# Side-chain choices in a minibinder against a Bacillus group-specific protein

The target is a Bacillus protein annotated as a group-specific protein, and the sequence used here may be one domain of it. Its binding site is a helical surface with an adjoining loop, where hydrophobic side chains lie among mostly acidic neighbours.

Target sequence: MSKFNSDVQGVLQRILKEKQPELLWIVNCRDFSILEIETIHELRDILADELIEKGFDEQDNINDFGRDLEKLIDVFGDLLP

The starting design, a 70-residue minibinder: MDKIKVSKKVAKHARDEGQISEETYNELLAIINGAEKVEDISESEKRIFLNAFIEARAPKMLFLFEVILQ

Predicted complex (target, then binder):
Amino acid sequence: MSKFNSDVQGVLQRILKEKQPELLWIVNCRDFSILEIETIHELRDILADELIEKGFDEQDNINDFGRDLEKLIDVFGDLLP
Amino acid sequence: MDKIKVSKKVAKHARDEGQISEETYNELLAIINGAEKVEDISESEKRIFLNAFIEARAPKMLFLFEVILQ
């Protein structure tokens, strides 16, 4: 049920508030199994775009934001058949 | 956003995590360095890219490159 610690939940909330506020309700969802597959794909695409844009530092290493995004991508990826 | 630059960063990340060998990493870089934009990468080159991560059983990296190379 709870796949989030507070750090990752806050990252998701910030991204959705900025990029897709219509999905912001998901941050407080206690059971992700209710999510439609199409919604899961949309979430993963948003997260991947953020990782691509902001997930690496000036030395081309993944930063803490990028690692949080990887965790989120994995959480929602585990819901896919 | 410069998808060619990020492709290099993601490939480096995959190598640093031990998901691909140094040799595979250098092959992927050769493809990336031969392109000015993602649209310049041929279908056969995209297949080489994606197959590297299928064979590595690295589904998150495969997913990221599918997003980048589409």
């Amino acid at each position: 049920m709870s796949k989030f610690n507070s750090d990752v939940q806050g990252v998701l909330q910030r991204i959705l508030k900025e990029k897709q506020p219509e999905l912001l309700w998901i941050v407080n969802c206690r059971d992700f199994s209710i999510l439609e597959i199409e919604t899961i794909h949309e979430l993963r695409d948003i997260l991947a775009d953020e990782l691509i844009e902001k997930g690496f530092d000036e030395q081309d290493n993944i930063n803490d934001f990028g690692r949080d995004l990887e965790k989120l991508i994995d959480v929602f990826g585990d819901l896919l058949p | 956003m410069d998808k060619i630059k990020v492709s290099k960063k993601v490939a480096k990340h995959a190598r640093d995590e031990g998901q691909i060998s140094e040799e595979t990493y250098n092959e992927l870089l050769a493809i990336i360095n031969g392109a000015e934009k993602v649209e310049d990468i041929s279908e056969s080159e995209k297949r080489i890219f994606l197959n590297a991560f299928i064979e590595a059983r690295a589904p998150k990296m495969l997913f990221l490159f599918e997003v980048i190379l589409q």

On the target, the helical part of the site includes R44, A48, L51, I52, R67, E70, I73 and D74, while the loop supplies F56, D60, N61 and I62. The binder meets it mainly with helices 1 and 4. All structures and outcomes here come from computational prediction, with no laboratory measurement behind them. Each variant is made from the running best and compared with it.

## The edges near target D60 and I52

K9N/I68L is predicted to improve binding. In binder helix 1, K9 lies against target F56 and D60 and forms a salt bridge with D60. Asparagine keeps the packing but gives up the charge, and binder K5 pairs with D60 instead. In helix 4, leucine at 68 rests on target I52 just as isoleucine does. Binder H13 also loses its contact with target F56. Neither change can be credited alone, and both are carried forward.

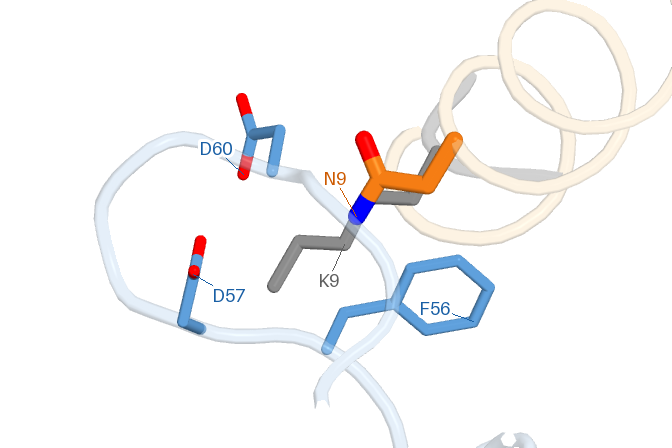
K9N beside target F56, D57 and D60, with the old side chain in gray, the new one in orange and target residues in blue. Throughout, dashed lines are the polar contacts of just the one model drawn; the discussion ignores those that don't recur across predictions.

## Helix 1 and the loop after it

H13I makes a far poorer predicted binder. Binder H13 sits against target I62 and E70 and hydrogen bonds to E70, whereas isoleucine only grazes F56. Other helix 1 contacts go too: V10 with target F56, K12 with N61 and E17 with R67. A branched hydrocarbon has no hydrogen bond to offer a carboxylate, and the wider losses suggest that histidine helps position the whole helix.

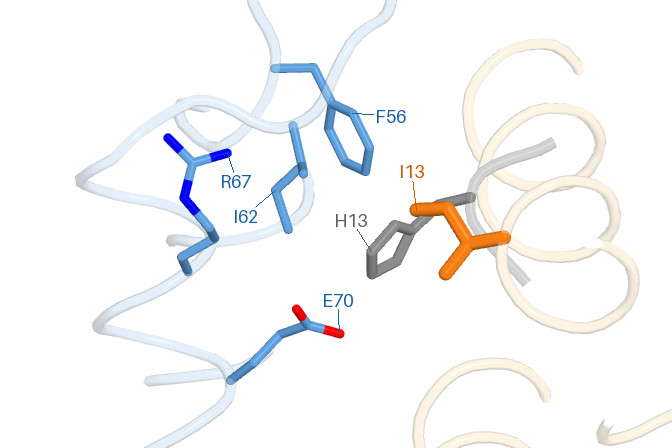
H13I with target F56, I62, R67 and E70.

With Q19V, the design is more likely to bind, by the model. Position 19 lies in a binder loop, and neither glutamine nor valine makes a lasting contact with the target. Elsewhere, binder V67 loses touch with target I52. The contacts do not explain the gain, but Q19V joins the running best.

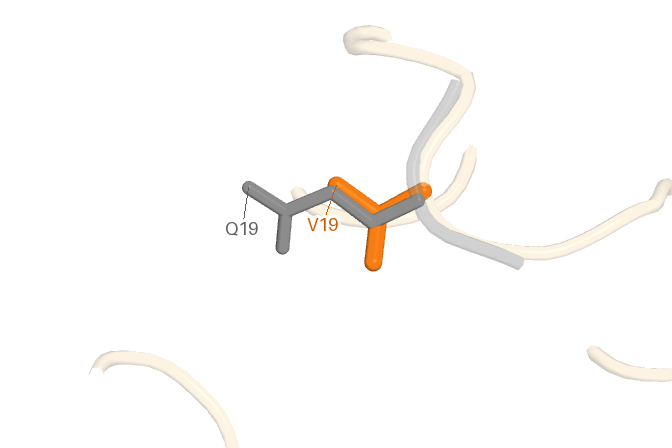
Q19V, with no target residue near enough to be drawn.

V10M/H13N is predicted to weaken binding greatly. In the running best, binder V10 leans on target F56, and H13 engages I62 and E70. The variant cannot be placed reliably on the target, so its contacts are unknown. Methionine may be too long for the space beside F56, and asparagine may not reproduce the reach of the histidine ring, but the two effects cannot be separated.

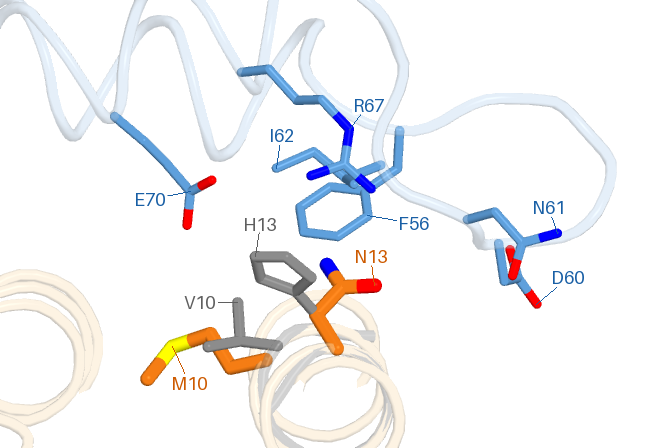
V10M and H13N laid onto the earlier design's pose, with target F56, D60, N61, I62, R67 and E70.

The single change K12Q is predicted to be highly damaging. From helix 1, binder K12 hydrogen bonds to target N61 and to the backbone of Q59. With glutamine there, the model finds no convincing bound arrangement. Glutamine can donate hydrogen bonds too, so the inference is that this loop, which carries the acidic D60, prefers the reach and charged tip of lysine.

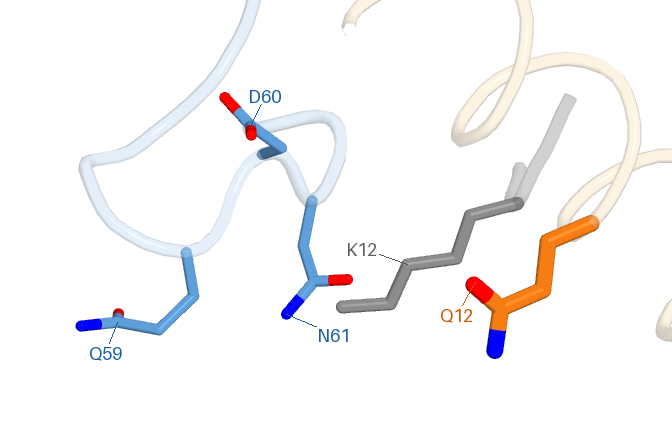
K12Q next to target Q59, D60 and N61.

## Helix 1 and the ring at binder position 63

H13N/F63Q leaves the design much less likely to bind, by the model. Binder F63, in helix 4, lies across target R44, A48 and I73. Glutamine puts a polar amide where that ring covers a largely nonpolar patch, while H13N alters the partner of target E70. No dependable complex emerges, and either change or both could be responsible.

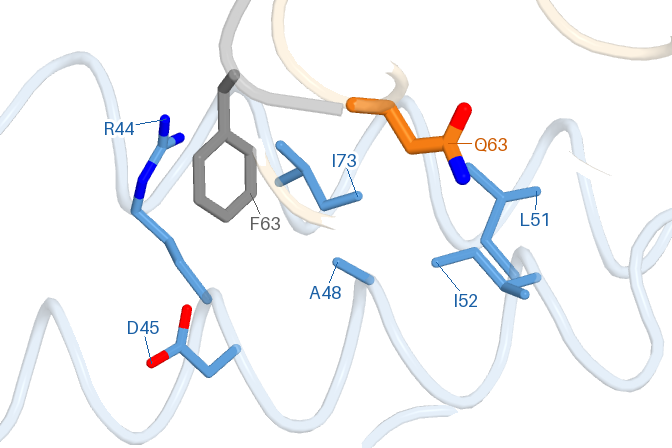
F63Q laid onto the earlier design's pose, among target R44, D45, A48, L51, I52 and I73.

K5M/K12R is predicted to impair binding severely. Both positions are in helix 1 and face the target loop, where K5 pairs with D60 and K12 bonds to Q59 and N61. Methionine cannot form a salt bridge. Arginine keeps the positive charge but presents it on a broader, flat group with different hydrogen bond geometry. The variant's placement is too uncertain to show which matters, so arginine alone cannot be blamed.

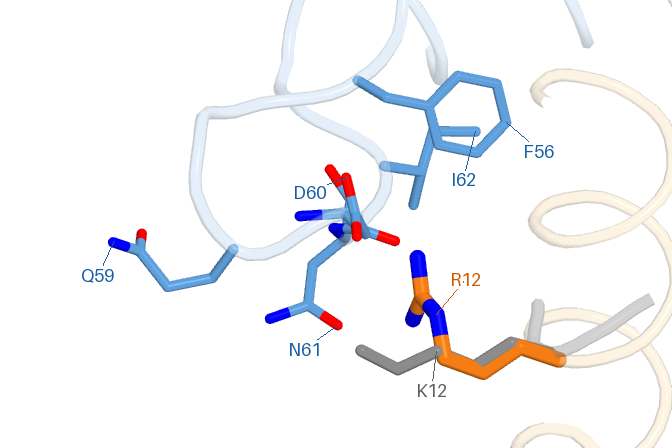
K12R superimposed on the earlier design's pose, with target F56, Q59, D60, N61 and I62.

A far poorer predicted binder also comes from K12N/F63D. Asparagine is probably too short to span the distance that binder K12 covers to target Q59 and N61. Aspartate at 63 removes the ring from target R44, A48 and I73 and brings a charge that would be costly to bury. Both explanations rest on general chemistry, since the model gives no trustworthy structure for the complex.

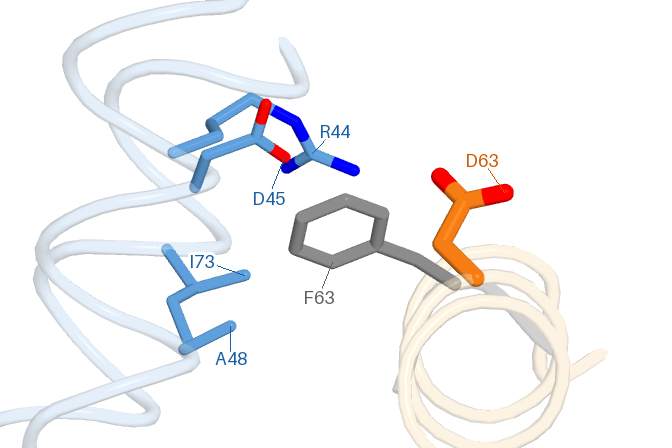
F63D laid onto the earlier design's pose, near target R44, D45, A48 and I73.

H13L/F63R is predicted to weaken binding sharply. Leucine cannot make the hydrogen bond from binder position 13 to target E70. Arginine at 63 would replace an aromatic contact with a positive charge close to target R44. Again the binder has no reliable position, and the loss cannot be assigned to one change.

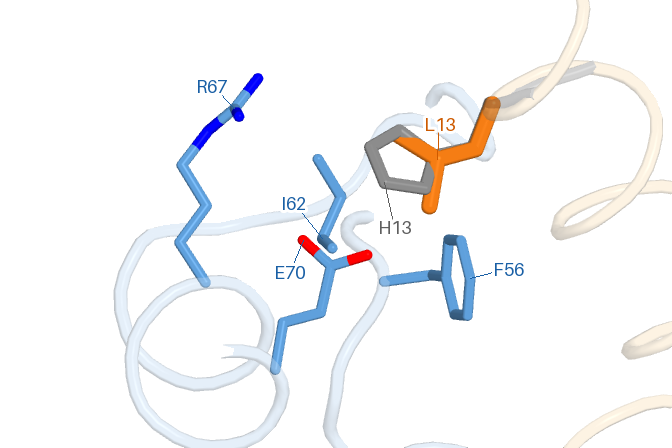
H13L superimposed on the earlier design's pose, with target F56, I62, R67 and E70.

On its own, H13K is predicted to be very damaging. Lysine could in principle pair with target E70, the hydrogen bond partner of histidine, yet no well-defined complex results. A flexible chain may substitute poorly for a compact ring against target I62, and nearby target R67 may disfavor its charge. The running best still carries just K9N, Q19V and I68L.

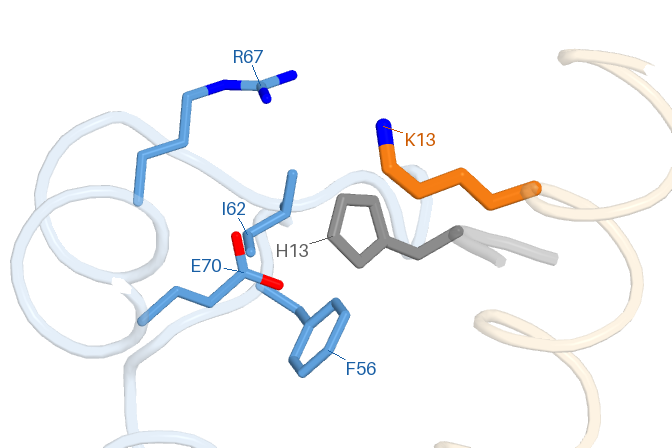
H13K among target F56, I62, R67 and E70.

## Helix 4 against the target helices

V67Y is predicted to impair binding. Binder V67 touches only target A48 in the running best. Tyrosine spreads over D45, A48, D49 and I52 and adds a hydrogen bond to D49, so the added contacts do not account for the result. One possibility is that fitting a large ring here, and partly shielding acidic groups from water, costs more than it returns. Valine stays.

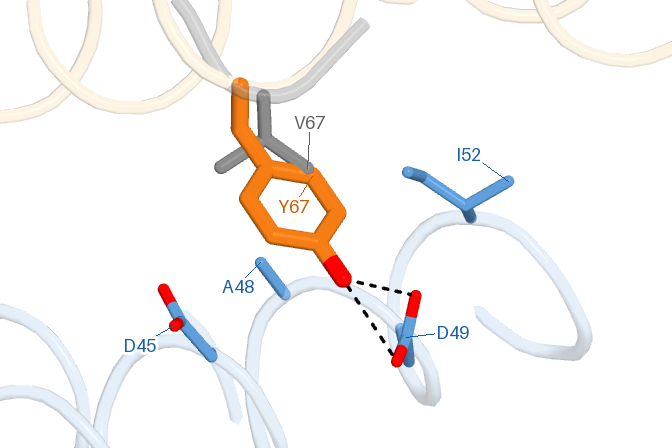
V67Y with target D45, A48, D49 and I52.

F49L/K60R is predicted to strengthen binding. Binder position 49, in helix 3, has no persistent target contact with either side chain. In helix 4 of the running best, K60 lies against target E70 and D74 and forms salt bridges with both. Arginine keeps both bridges, though it packs only against E70. Elsewhere, binder V6 gains contact with target F56 and V67 regains I52, while binder E17 comes close to the like-charged target E70.

Arginine's broad charged group is well suited to spanning neighbouring carboxylates, but F49L could also contribute by altering the binder's internal packing. Both changes are carried forward.

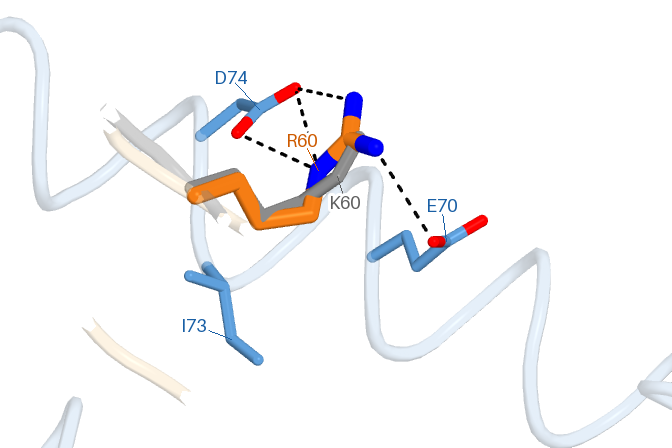
K60R facing target E70, I73 and D74.

With L64F, the design becomes much less likely to bind, by the model. Binder L64 nestles against target A48 and L51. Phenylalanine keeps L51 but leaves A48 and reaches toward E70 and I73. Helix 1 also loses the contact of V6 with target F56 and the salt bridge of E17 with R67. The larger ring appears to shift how the binder sits, so leucine is retained.

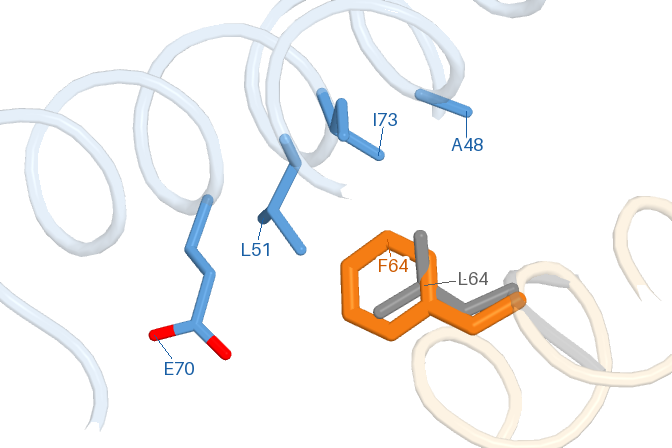
L64F among target A48, L51, E70 and I73.

## Around target E70

H13S gives a poorer predicted binder. Serine only brushes target I62 and lacks histidine's packing and hydrogen bond with E70. The penalty is milder than for isoleucine or lysine, perhaps because a small side chain leaves a gap without forcing an unsuitable shape or charge into it. Histidine remains in place.

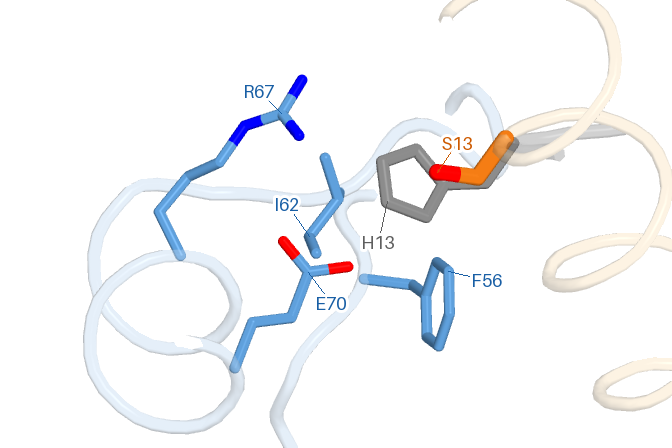
H13S beside target F56, I62, R67 and E70.

R60Y is predicted to weaken binding by a large margin. Tyrosine still lies against target E70, but the salt bridges to E70 and D74 are gone. Binder V6 loses its packing with target F56, and H13 its packing with E70. Binder E17 is no longer close to target E70, which evidently does not compensate. Position 60 seems to need positive charge more than bulk, and arginine is kept.

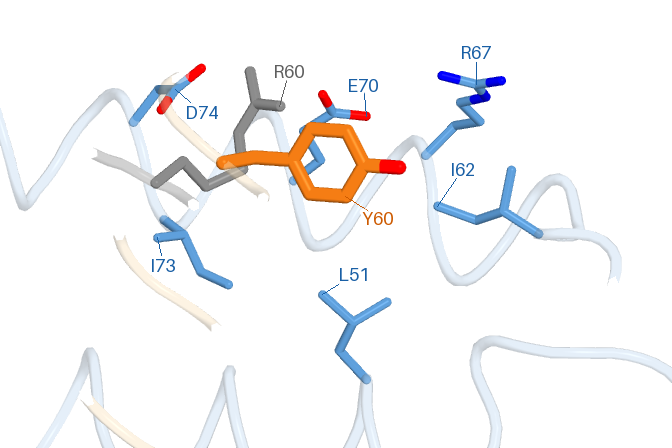
R60Y with target L51, I62, R67, E70, I73 and D74.

## Around target F56 and D60

V6A/N9R is predicted to be tolerated, with binding about unchanged. Alanine at binder position 6 keeps target I52 but loses F56. Arginine at 9 keeps asparagine's contacts with F56 and D60, adding a salt bridge to D60 and a hydrogen bond to the backbone of target D57. Meanwhile, binder K5 loses D60, K12 loses its bond to the Q59 backbone, and E17 moves away from target E70. Gains and losses may roughly cancel, and the changes are not kept.

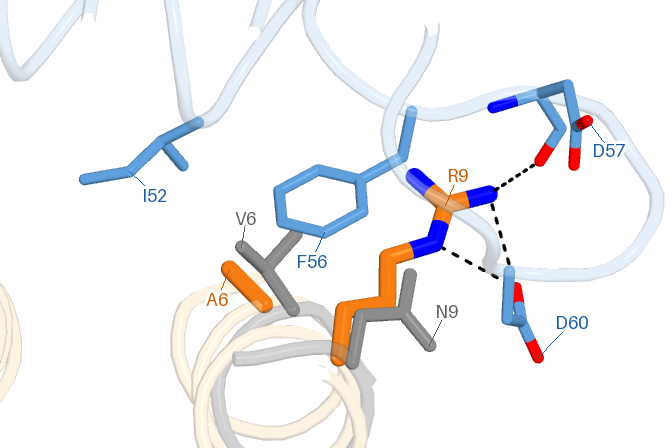
V6A and N9R near target I52, F56, D57 and D60.

V6A/N9K makes no appreciable difference to predicted binding. Alanine now only skims target I52, whereas valine touches both I52 and F56. Lysine at 9 keeps the packing with F56 and D60 and forms a salt bridge to D60, and binder H13 picks up F56. Once more, binder K5 loses D60, K12 loses the Q59 backbone and E17 leaves the vicinity of target E70. A positive residue at 9 seems to replace K5 as the partner of D60 without adding to it. The running best stands.

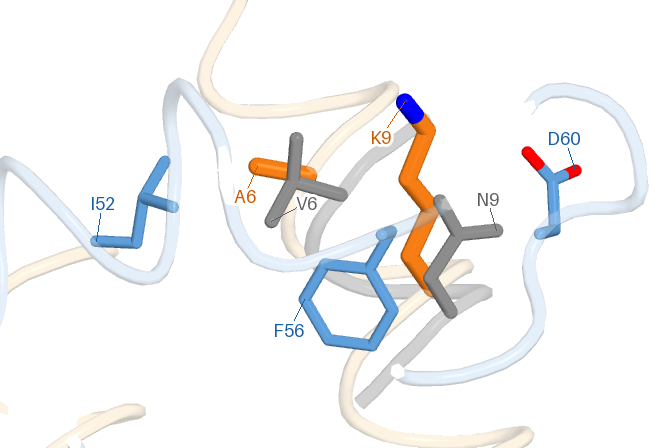
V6A and N9K near target I52, F56 and D60.

## What the target wants from a binder

The best design overall carries K9N/Q19V/F49L/K60R/I68L. It is a far better predicted binder than the starting design, and its interface is modelled with confidence.

Its sequence: MDKIKVSKNVAKHARDEGVISEETYNELLAIINGAEKVEDISESEKRILLNAFIEARAPRMLFLFEVLLQ

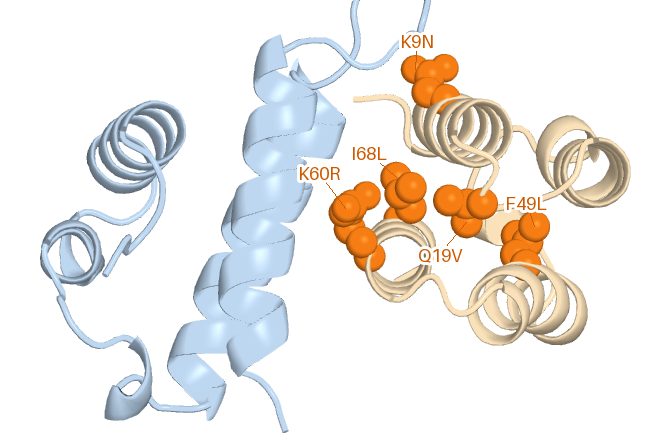
The whole final complex, with the target in pale blue, the binder in pale orange and side chains that differ from the start as orange spheres.

On binder helix 1, the predictions favor specific polar side chains: histidine at 13 against target I62 and E70, and lysine at 12 reaching N61 and the Q59 backbone. Single changes support both preferences. Around them, binder V6, N9 and V10 cover target F56, and E17 pairs with target R67. Target D60 accepts a positive partner from either position 5 or 9, and alanine at 6 is tolerated alongside lysine or arginine at 9.

On helix 4, the predictions favor a positive residue at 60, arginine in the best design, bridging target E70 and D74. Next to it, binder F63, L64, V67 and L68 form a hydrophobic face over target A48, L51, I52 and I73. The case for phenylalanine at 63 is less direct, because its polar and charged replacements all come with a change at 12 or 13.

By the model, the things to avoid are replacing binder H13 or K12, removing the charge at 60, and putting large aromatic rings at 64 or 67, where leucine and valine fare better even when a ring touches more of the target.